Researcher: The target is Sjoegren syndrome/scleroderma autoantigen 1 from Peronosporaceae, possibly a single domain of it: MDASTAPVKRSRNEASKLLGEKMLQGWTMLGASCPVEDCYTPLMRNKQGKMFCVRCDQFVVTEEEAKRQAEQEAEELAAAEKEKAEADARYEEERARRIEQQFRLEEQAKQAREMQDLEQAKTQRSKAAQVSAKRKIDSAASTSLDSDVEVNAIRRQTLAALYQKIGVLTDSLSPNDHSERLISVAKAVREIAEAAQLLKH

The starting design is a 73-residue minibinder: SKRRIGRMIEYIEDDLRMIENLYNSALAAGDRDRPKLREYRSVISQARRLRAYWRRAYNNGHPGSPEPKYVPQ

Modelled complex:
């Protein structure tokens, strides 16, 4: 383990004055000194049990406690990274499934249209003389709106997905949940509801 | 370790001198803040006990078990 190289912030006289002031405030002087090589200032324990060096103006811990804290922090960070990666993978998998489903539905619609066209051609051959060919000249104008219909369909689909997610989050709540979980879920619902509100227009 | 103990004794003696001077100056000026005077006496008594402990450790050559290593937080 490397020794601390942080520079000493205060003079010896300032540190001595602060030591006396802290003792008057009820702090306890310890039988250990600051780990900084040229400091040699007695460590003090405050009322919460934390060790502090008045000359370096910093808290200290034992080397064992520092190692345990670093290991715990690394473990928590790794777990958070793993959970985020799993959430991202689930999102990408669901997105890929949605794209595949849309492609299958389009392919089925294309095949159904082809079947209809074949059936209509067969039917038109058998009743060619009876049907008057009154057709609508206006149909070209209605096709110019297909892009607006597609945008509105995507917007409705997105709104439905957002409201479904809100419902799932709400159903996951329990009266026995900790306040921290309840607050986190409420924040997520608020963000999703705000996004849904923006899409309504 | 004897060097470290000596430096700790120097800090304690500096603080004791400073607080004793404050206490004696208050008495000489006729200061009647009794809670403040009690606080001075309490800290002086504590510092004297620490000084006696560390002087004994210094004279005996070491305080016993090894100190744990500390690091900045």
């Amino acid at each position: 383990m490397d020794a601390s190289t942080a520079p000493v912030k205060r003079s010896r006289n300032e540190a001595s004055k602060l030591l006396g002031e802290k003792m008057l405030q009820g702090w306890t002087m310890l039988g250990a000194s600051c780990p900084v090589e040229d400091c040699y200032t007695p460590l003090m324990r405050n009322k919460q049990g934390k060790m502090f060096c008045v000359r370096c103006d910093q808290f200290v811990v034992t080397e064992e406690e520092a190692k345990r804290q670093a290991e715990q922090e690394a473990e928590e960070l790794a777990a958070a990274e793993k959970e985020k990666a799993e959430a991202d993978a689930r999102y990408e998998e669901e997105r890929a499934r949605r794209i595949e489903q849309q492609f299958r539905l389009e392919e089925q619609a294309k095949q159904a249209r082809e079947m209809q066209d074949l059936e209509q051609a067969k039917t038109q051959r058998s009743k060619a003389a009876q049907v008057s060919a009154k057709r609508k000249i206006d149909s070209a104008a209605s096709t110019s709106l297909d892009s607006d219909v597609e945008v509105n369909a995507i917007r409705r689909q997105t709104l439905a997905a957002l409201y479904q997610k809100i419902g799932v989050l709400t159903d996951s709540l329990s009266p026995n949940d900790h306040s921290e979980r309840l607050i986190s879920v409420a924040k997520a619902v608020r963000e999703i509801a705000e996004a849904a509100q923006l899409l309504k227009h | 370790s004897k060097r470290r103990i000596g430096r700790m004794i120097e800090y304690i003696e500096d603080d004791l001198r400073m607080i004793e001077n404050l206490y004696n100056s208050a008495l000489a000026a006729g200061d009647r803040d009794r809670p403040k005077l009690r606080e001075y006496r309490s800290v002086i008594s504590q510092a004297r006990r620490l000084r006696a402990y560390w002087r004994r450790a210094y004279n005996n050559g070491h305080p016993g078990s090894p100190e744990p290593k500390y690091v900045p937080q």

Where does it sit?

Modeller: Its first helix lies across the target's helix around Arg12 to Gly20 and loop residues from Met29 to Pro42. Its second helix covers target Met23, Leu24 and Met29, and its tail pairs with the target strand around Phe59 and Val61. All structures and outcomes here are computed predictions, untested by experiment.

Researcher: With that design as the parent sequence, what does V43F do?

Modeller: The predicted effect is negative. Val43, on the binder's second helix, rests against target Met23 and Leu24, and the mutant cannot be placed reliably on the target. The aromatic ring may be too bulky for the space that valine fills.

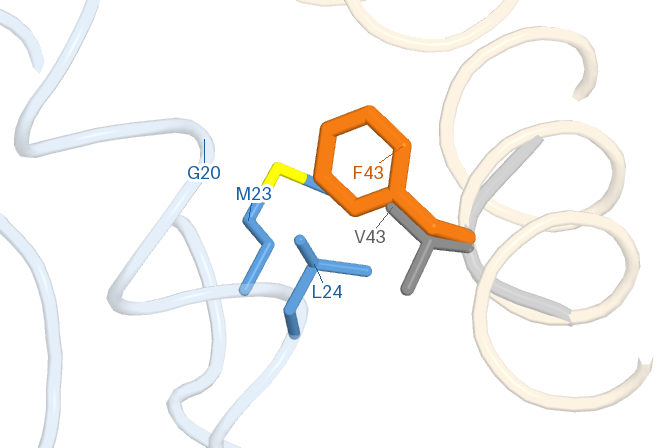
V43F laid onto the parent's pose by target Gly20, Met23 and Leu24, with the old side chain gray, the new one orange and target residues blue. In every panel, a dashed line is a polar contact in that particular model; only those that persist from model to model count as bonds in the text.

Researcher: And M8Y/E39V/L50V?

Modeller: This mutant is predicted to destabilize the complex. In the parent, binder Met8 lies along target Gly31 to Ser33, while Glu39 meets target Leu24 and Leu50 meets target Met29. The mutant's position is uncertain. Tyrosine could crowd the loop, but no single swap can be blamed.

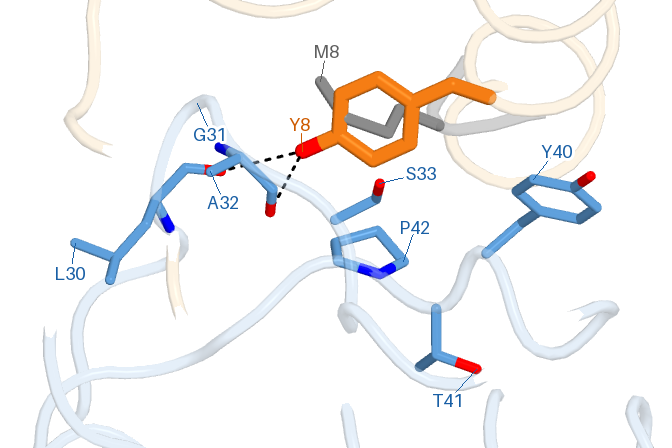
M8Y beside target Leu30 to Ser33 and Tyr40 to Pro42.

Researcher: What about R7V?

Modeller: The predicted effect is strongly positive, and this mutant becomes the parent sequence. Both side chains reach from the first helix to target Tyr40, so the partner is unchanged. A compact nonpolar group may cover that ring at less cost than a long, flexible, charged one.

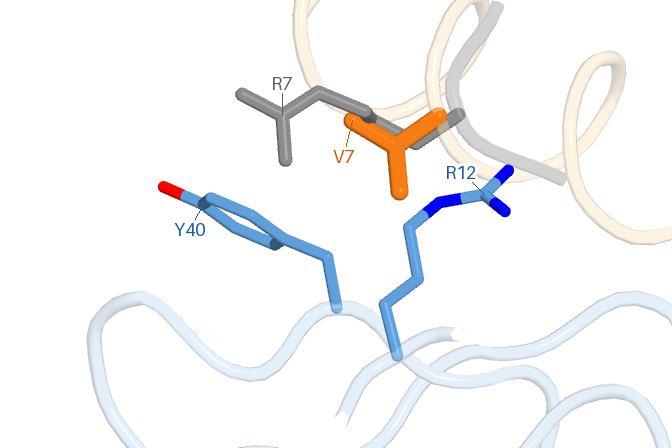
R7V with target Arg12 and Tyr40.

Researcher: How does M8Q/L50I/P68L fare?

Modeller: It is predicted to destabilize the complex severely. The parent's Met8 contacts target Gly31 to Ser33 and Pro42, Leu50 contacts target Met29, and Pro68 contacts target Thr62. No dependable arrangement emerges for the mutant. Burying a polar amide or loosening the tail by removing proline could each hurt, but their effects are not separated.

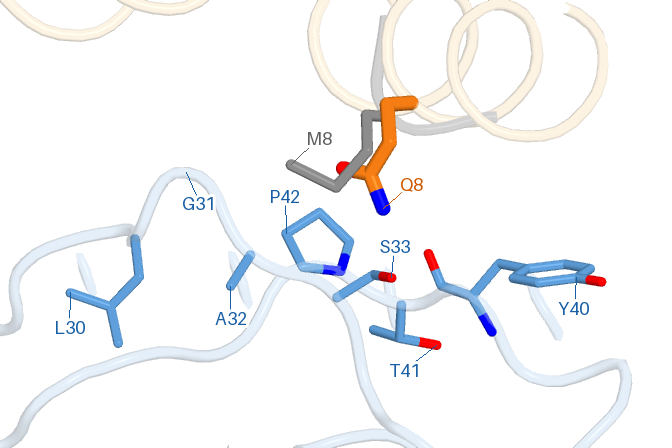
M8Q laid onto the parent's pose, near target Gly31 to Ser33 and Pro42.

Researcher: What happens with E10D?

Modeller: The predicted effect is neutral, so the parent stays. Glu10 on the first helix forms a salt bridge with target Arg12, which the shorter aspartate hardly reaches. That salt bridge seems to contribute little, as is common for charge pairs exposed to water.

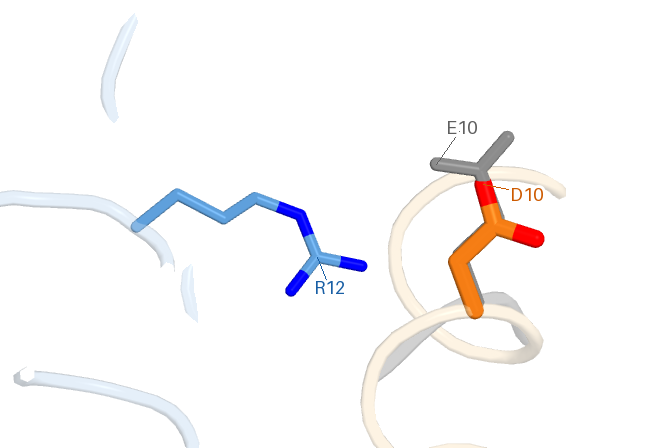
E10D next to target Arg12.

Researcher: And R4Q?

Modeller: That swap is predicted to destabilize the complex. Binder Arg4 hydrogen-bonds to target Ser33 and lies against both it and target Tyr40. Glutamine keeps only the tyrosine contact. Binder Pro72 gains a contact with target Pro35, but losing the hold on Ser33 probably matters more.

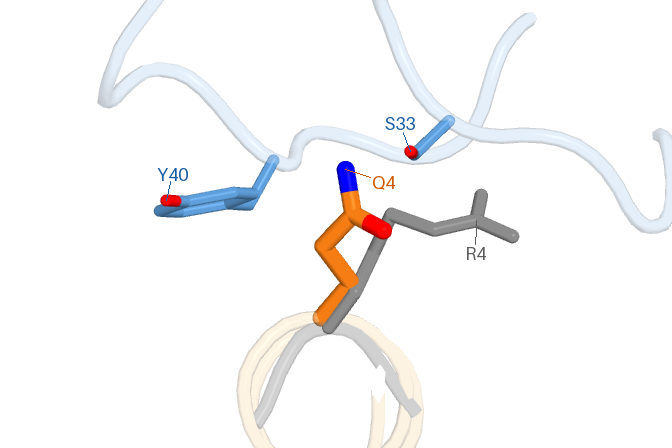
R4Q with target Ser33 and Tyr40.

Researcher: What does Q73H do at the binder's C-terminus?

Modeller: Predicted stability is about the same. Both residues pair backbone to backbone with target Phe59 and touch Phe59 and Val61. Histidine adds contact with target Val60 and a hydrogen bond to target Gln69, while binder Pro72 loses target Gln58. The preserved backbone pairing may be what counts, and Gln73 stays.

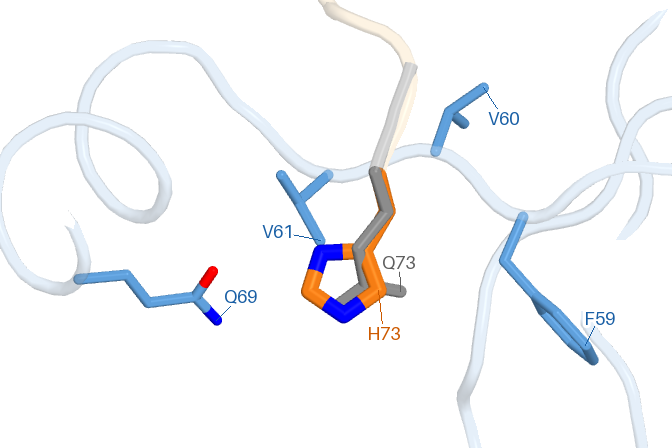
Q73H among target Phe59, Val60, Val61 and Gln69.

Researcher: How about V43E?

Modeller: The predicted effect is strongly negative. Glutamate still reaches target Met23 but gives up Leu24. Farther away, binder Arg3 loses target Tyr40 and binder Met8 loses target Gly31. A charge on this nonpolar patch is probably costly to strip of water. Taken with V43F, this suggests the position needs something both small and hydrophobic.

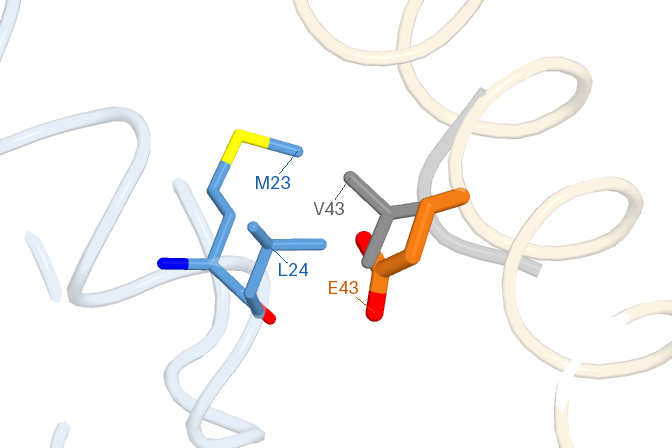
V43E facing target Met23 and Leu24.

Researcher: And V71I, in the binder's strand?

Modeller: It makes no appreciable predicted difference and is not kept. The backbone hydrogen bond to target Val61 survives, while side-chain contact moves from target Glu63 to Ala66. Both residues are beta-branched and suit a strand, which may explain the tolerance.

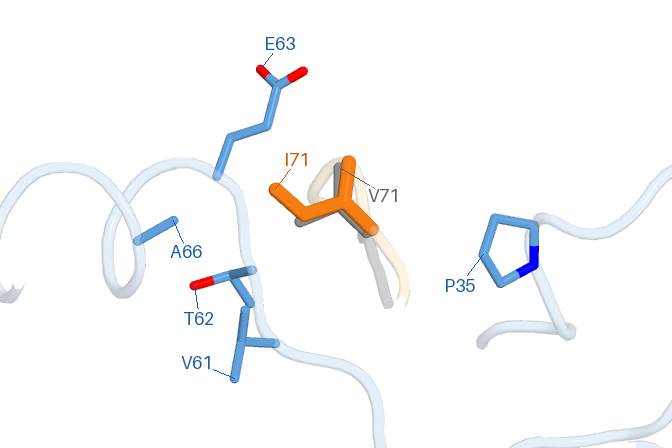
V71I near target Val61, Glu63 and Ala66.

Researcher: What comes of L50S?

Modeller: The predicted effect is neutral. Leu50 on the second helix leans on target Met29, whereas serine has no lasting partner. Binder Asp15 and Ile19 gain contacts with target Gly20 and Leu24, respectively, which may compensate. Leucine remains in the parent sequence, though it looks dispensable here.

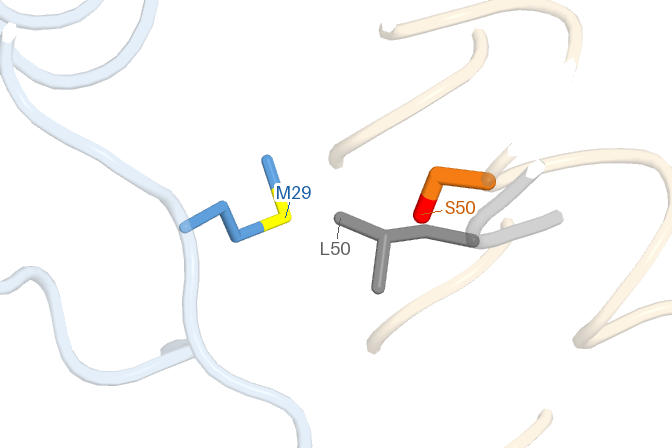
L50S beside target Met29.

Researcher: And M18Q?

Modeller: This mutant is predicted to be level with the parent, which stays. Met18 on the first helix covers target Lys17 and Gly20, and glutamine only grazes that stretch. Binder Asp15 also loses target Ser16 and Leu19, and binder Val43 loses target Leu24. The contacts do not explain why these losses cost so little.

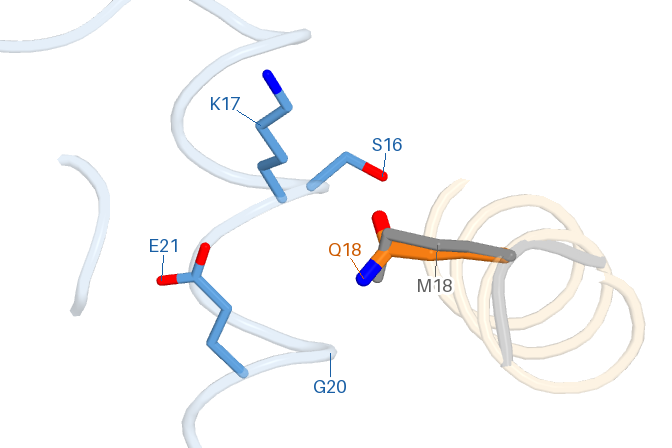
M18Q along target Ser16, Lys17, Gly20 and Glu21.

Researcher: What does D15V do?

Modeller: It is predicted to stabilize the complex, and joins R7V in the parent sequence. Asp15 on the first helix hydrogen-bonds to target Ser16 but also holds a charge beside target Leu19. Valine nestles against Leu19 and Gly20. Binder Asp14 now takes over the hydrogen bond to Ser16, and binder Ile19 reaches target Gly20. The likely benefit is a better nonpolar match that still leaves the serine a partner.

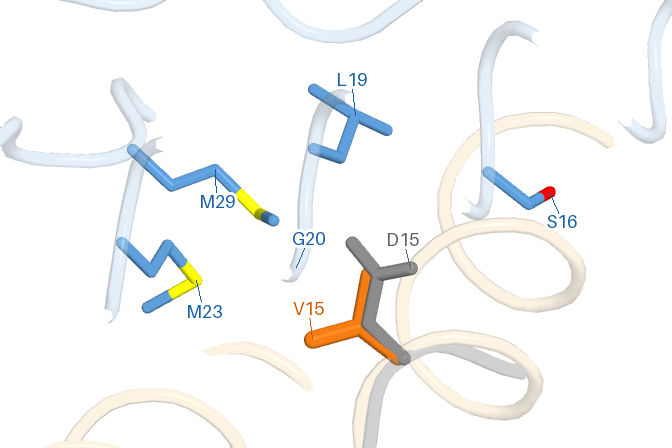
D15V among target Ser16, Leu19, Gly20, Met23 and Met29.

Researcher: How does E67D compare with that parent?

Modeller: No real change is predicted, so Glu67 stays. It sits in a binder loop against target Ala32, which aspartate scarcely meets, and binder Met8 also loses target Ser33. Neither contact appears decisive.

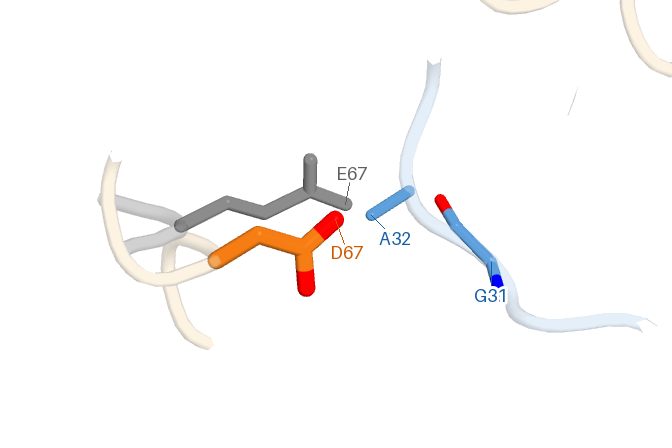
E67D near target Gly31 and Ala32.

Researcher: And V7F?

Modeller: The predicted effect is neutral, and valine is retained. Phenylalanine lies against target Tyr40 just as valine does. Since small and large nonpolar residues do about equally well, the earlier gain may owe more to replacing arginine with a hydrophobic group than to an exact fit.

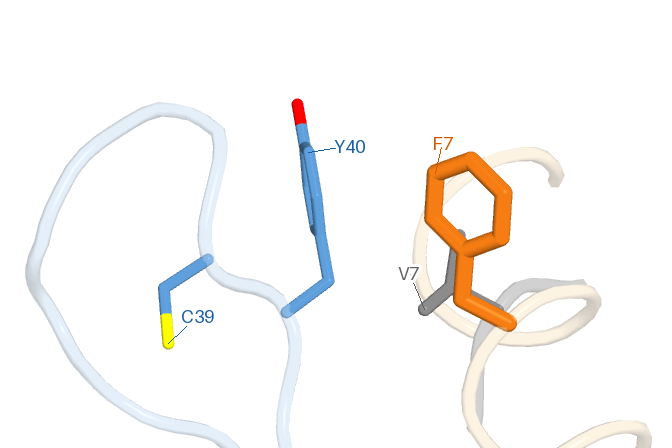
V7F with target Cys39 and Tyr40.

Researcher: What about I12V/E39R/W54L?

Modeller: Together they have a positive predicted effect, and all three enter the parent sequence. Binder position 12 only brushes target Met29 before and after. On the second helix, Glu39 contacts target Leu24 and Trp54 contacts target Gly31, and both contacts become faint. Meanwhile, binder Val15 gains target Met29 and binder Leu50 gains target Leu30. The helices may settle more closely onto that loop, but no individual swap can take the credit.

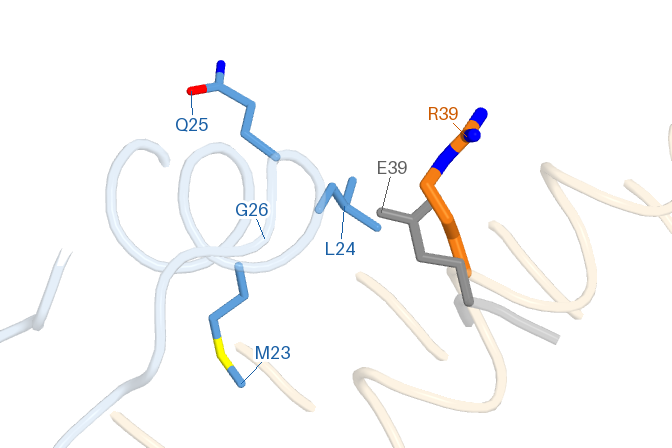
E39R beside target Met23 to Gly26.

Researcher: What happens with A47W?

Modeller: It is predicted to destabilize the complex greatly. Ala47 on the second helix is just within reach of target Met23. Tryptophan presses on target Met23 and Met29, and binder Val15 gains target Ser16. However, binder Asp14 loses its hold on Ser16, including the hydrogen bond, and binder Arg3 loses target Tyr40. The large ring probably acts as a wedge, making local contacts while disturbing the first helix.

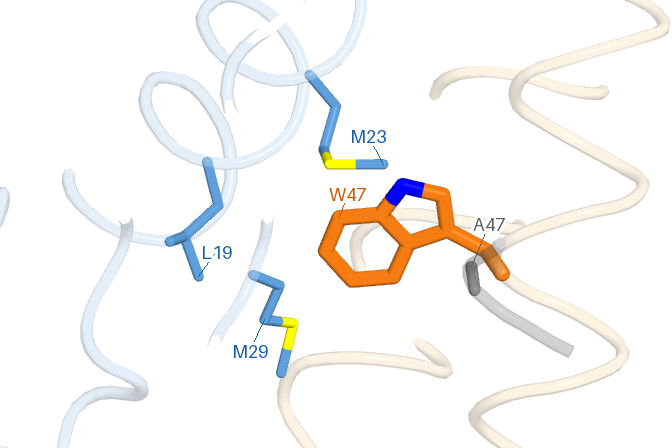
A47W facing target Leu19, Met23 and Met29.

Researcher: And V71I on the current parent sequence?

Modeller: Again the predicted effect is neutral, and valine stays. This time isoleucine keeps both the backbone bond to target Val61 and the contact with target Glu63. The extra carbon seems to add nothing in either background.

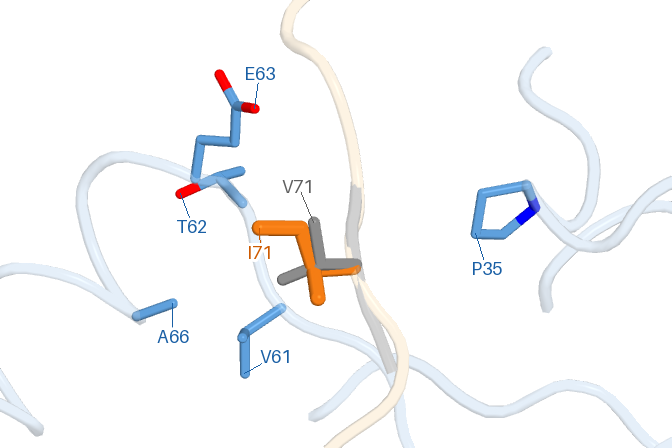
V71I with target Pro35, Val61 to Glu63 and Ala66.

Researcher: How does R4K/E10Q/R39I fare?

Modeller: Predicted stability is essentially unchanged, so the swaps are not adopted. Binder Lys4 still lies against target Ser33 and Tyr40 but lacks arginine's hydrogen bonds to Ser33 and the Cys34 backbone. Binder Gln10 replaces the salt bridge to target Arg12 with a hydrogen bond, and binder Ile39 meets target Leu24 more fully than arginine does. Gains and losses may cancel. Lysine might also preserve a reach or charge that glutamine lacks at position 4, though it is not assessed alone.

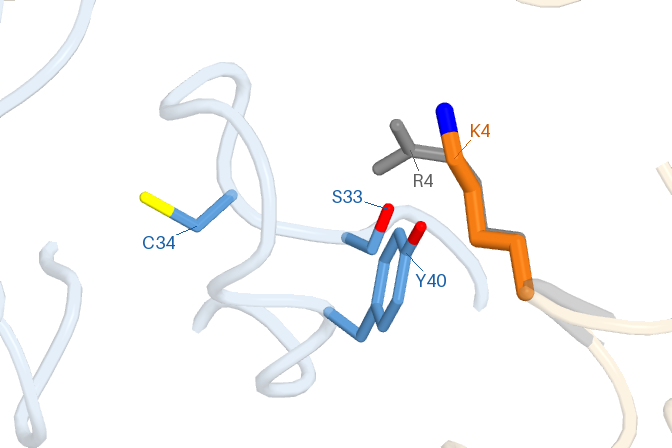
R4K next to target Ser33, Cys34 and Tyr40.

Researcher: Which design comes out best overall?

Modeller: The one carrying R7V/I12V/D15V/E39R/W54L. Relative to the start, the predicted effect is strongly positive, and the interface is modelled with confidence.

Its sequence is: SKRRIGVMIEYVEDVLRMIENLYNSALAAGDRDRPKLRRYRSVISQARRLRAYLRRAYNNGHPGSPEPKYVPQ

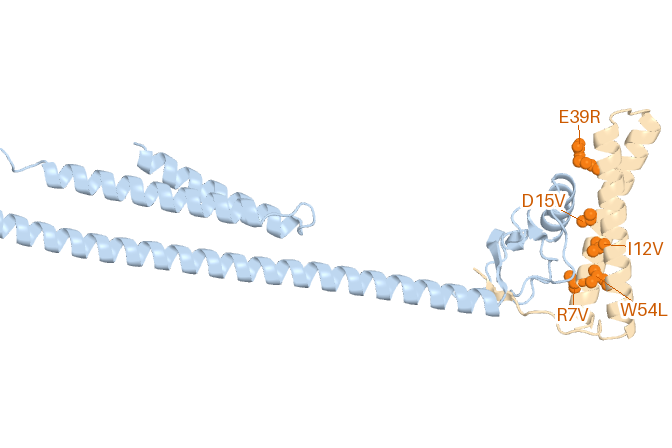
The whole final complex, with the target pale blue, the binder pale orange and the side chains that differ from the start as orange spheres.

Researcher: So what does this target want from a binder?

Modeller: The predictions favor a nonpolar face on the first helix, with valine or phenylalanine at position 7 against target Tyr40 and valine at 15 against target Leu19 and Gly20. Around that face, they favor a long, positively charged residue at 4 reaching target Ser33, and Asp14 supplies a partner for target Ser16. Met8 is prudent to keep, although the unfavorable mutants that replace it also carry other swaps. On the second helix, they favor small hydrophobic residues near target Met23, namely valine at 43 and alanine at 47.

Binder Tyr11 and Tyr70 make broad modelled contacts, and residues 69, 71 and 73 pair with the target's backbone, although the tyrosines are never varied. Positions 10, 18, 50, 67, 71 and 73 tolerate the single swaps tried, with no predicted gain. The things to avoid, according to the predictions, are arginine at 7, aspartate at 15, glutamine at 4, a negative charge at 43, and large aromatic rings at 43 or 47.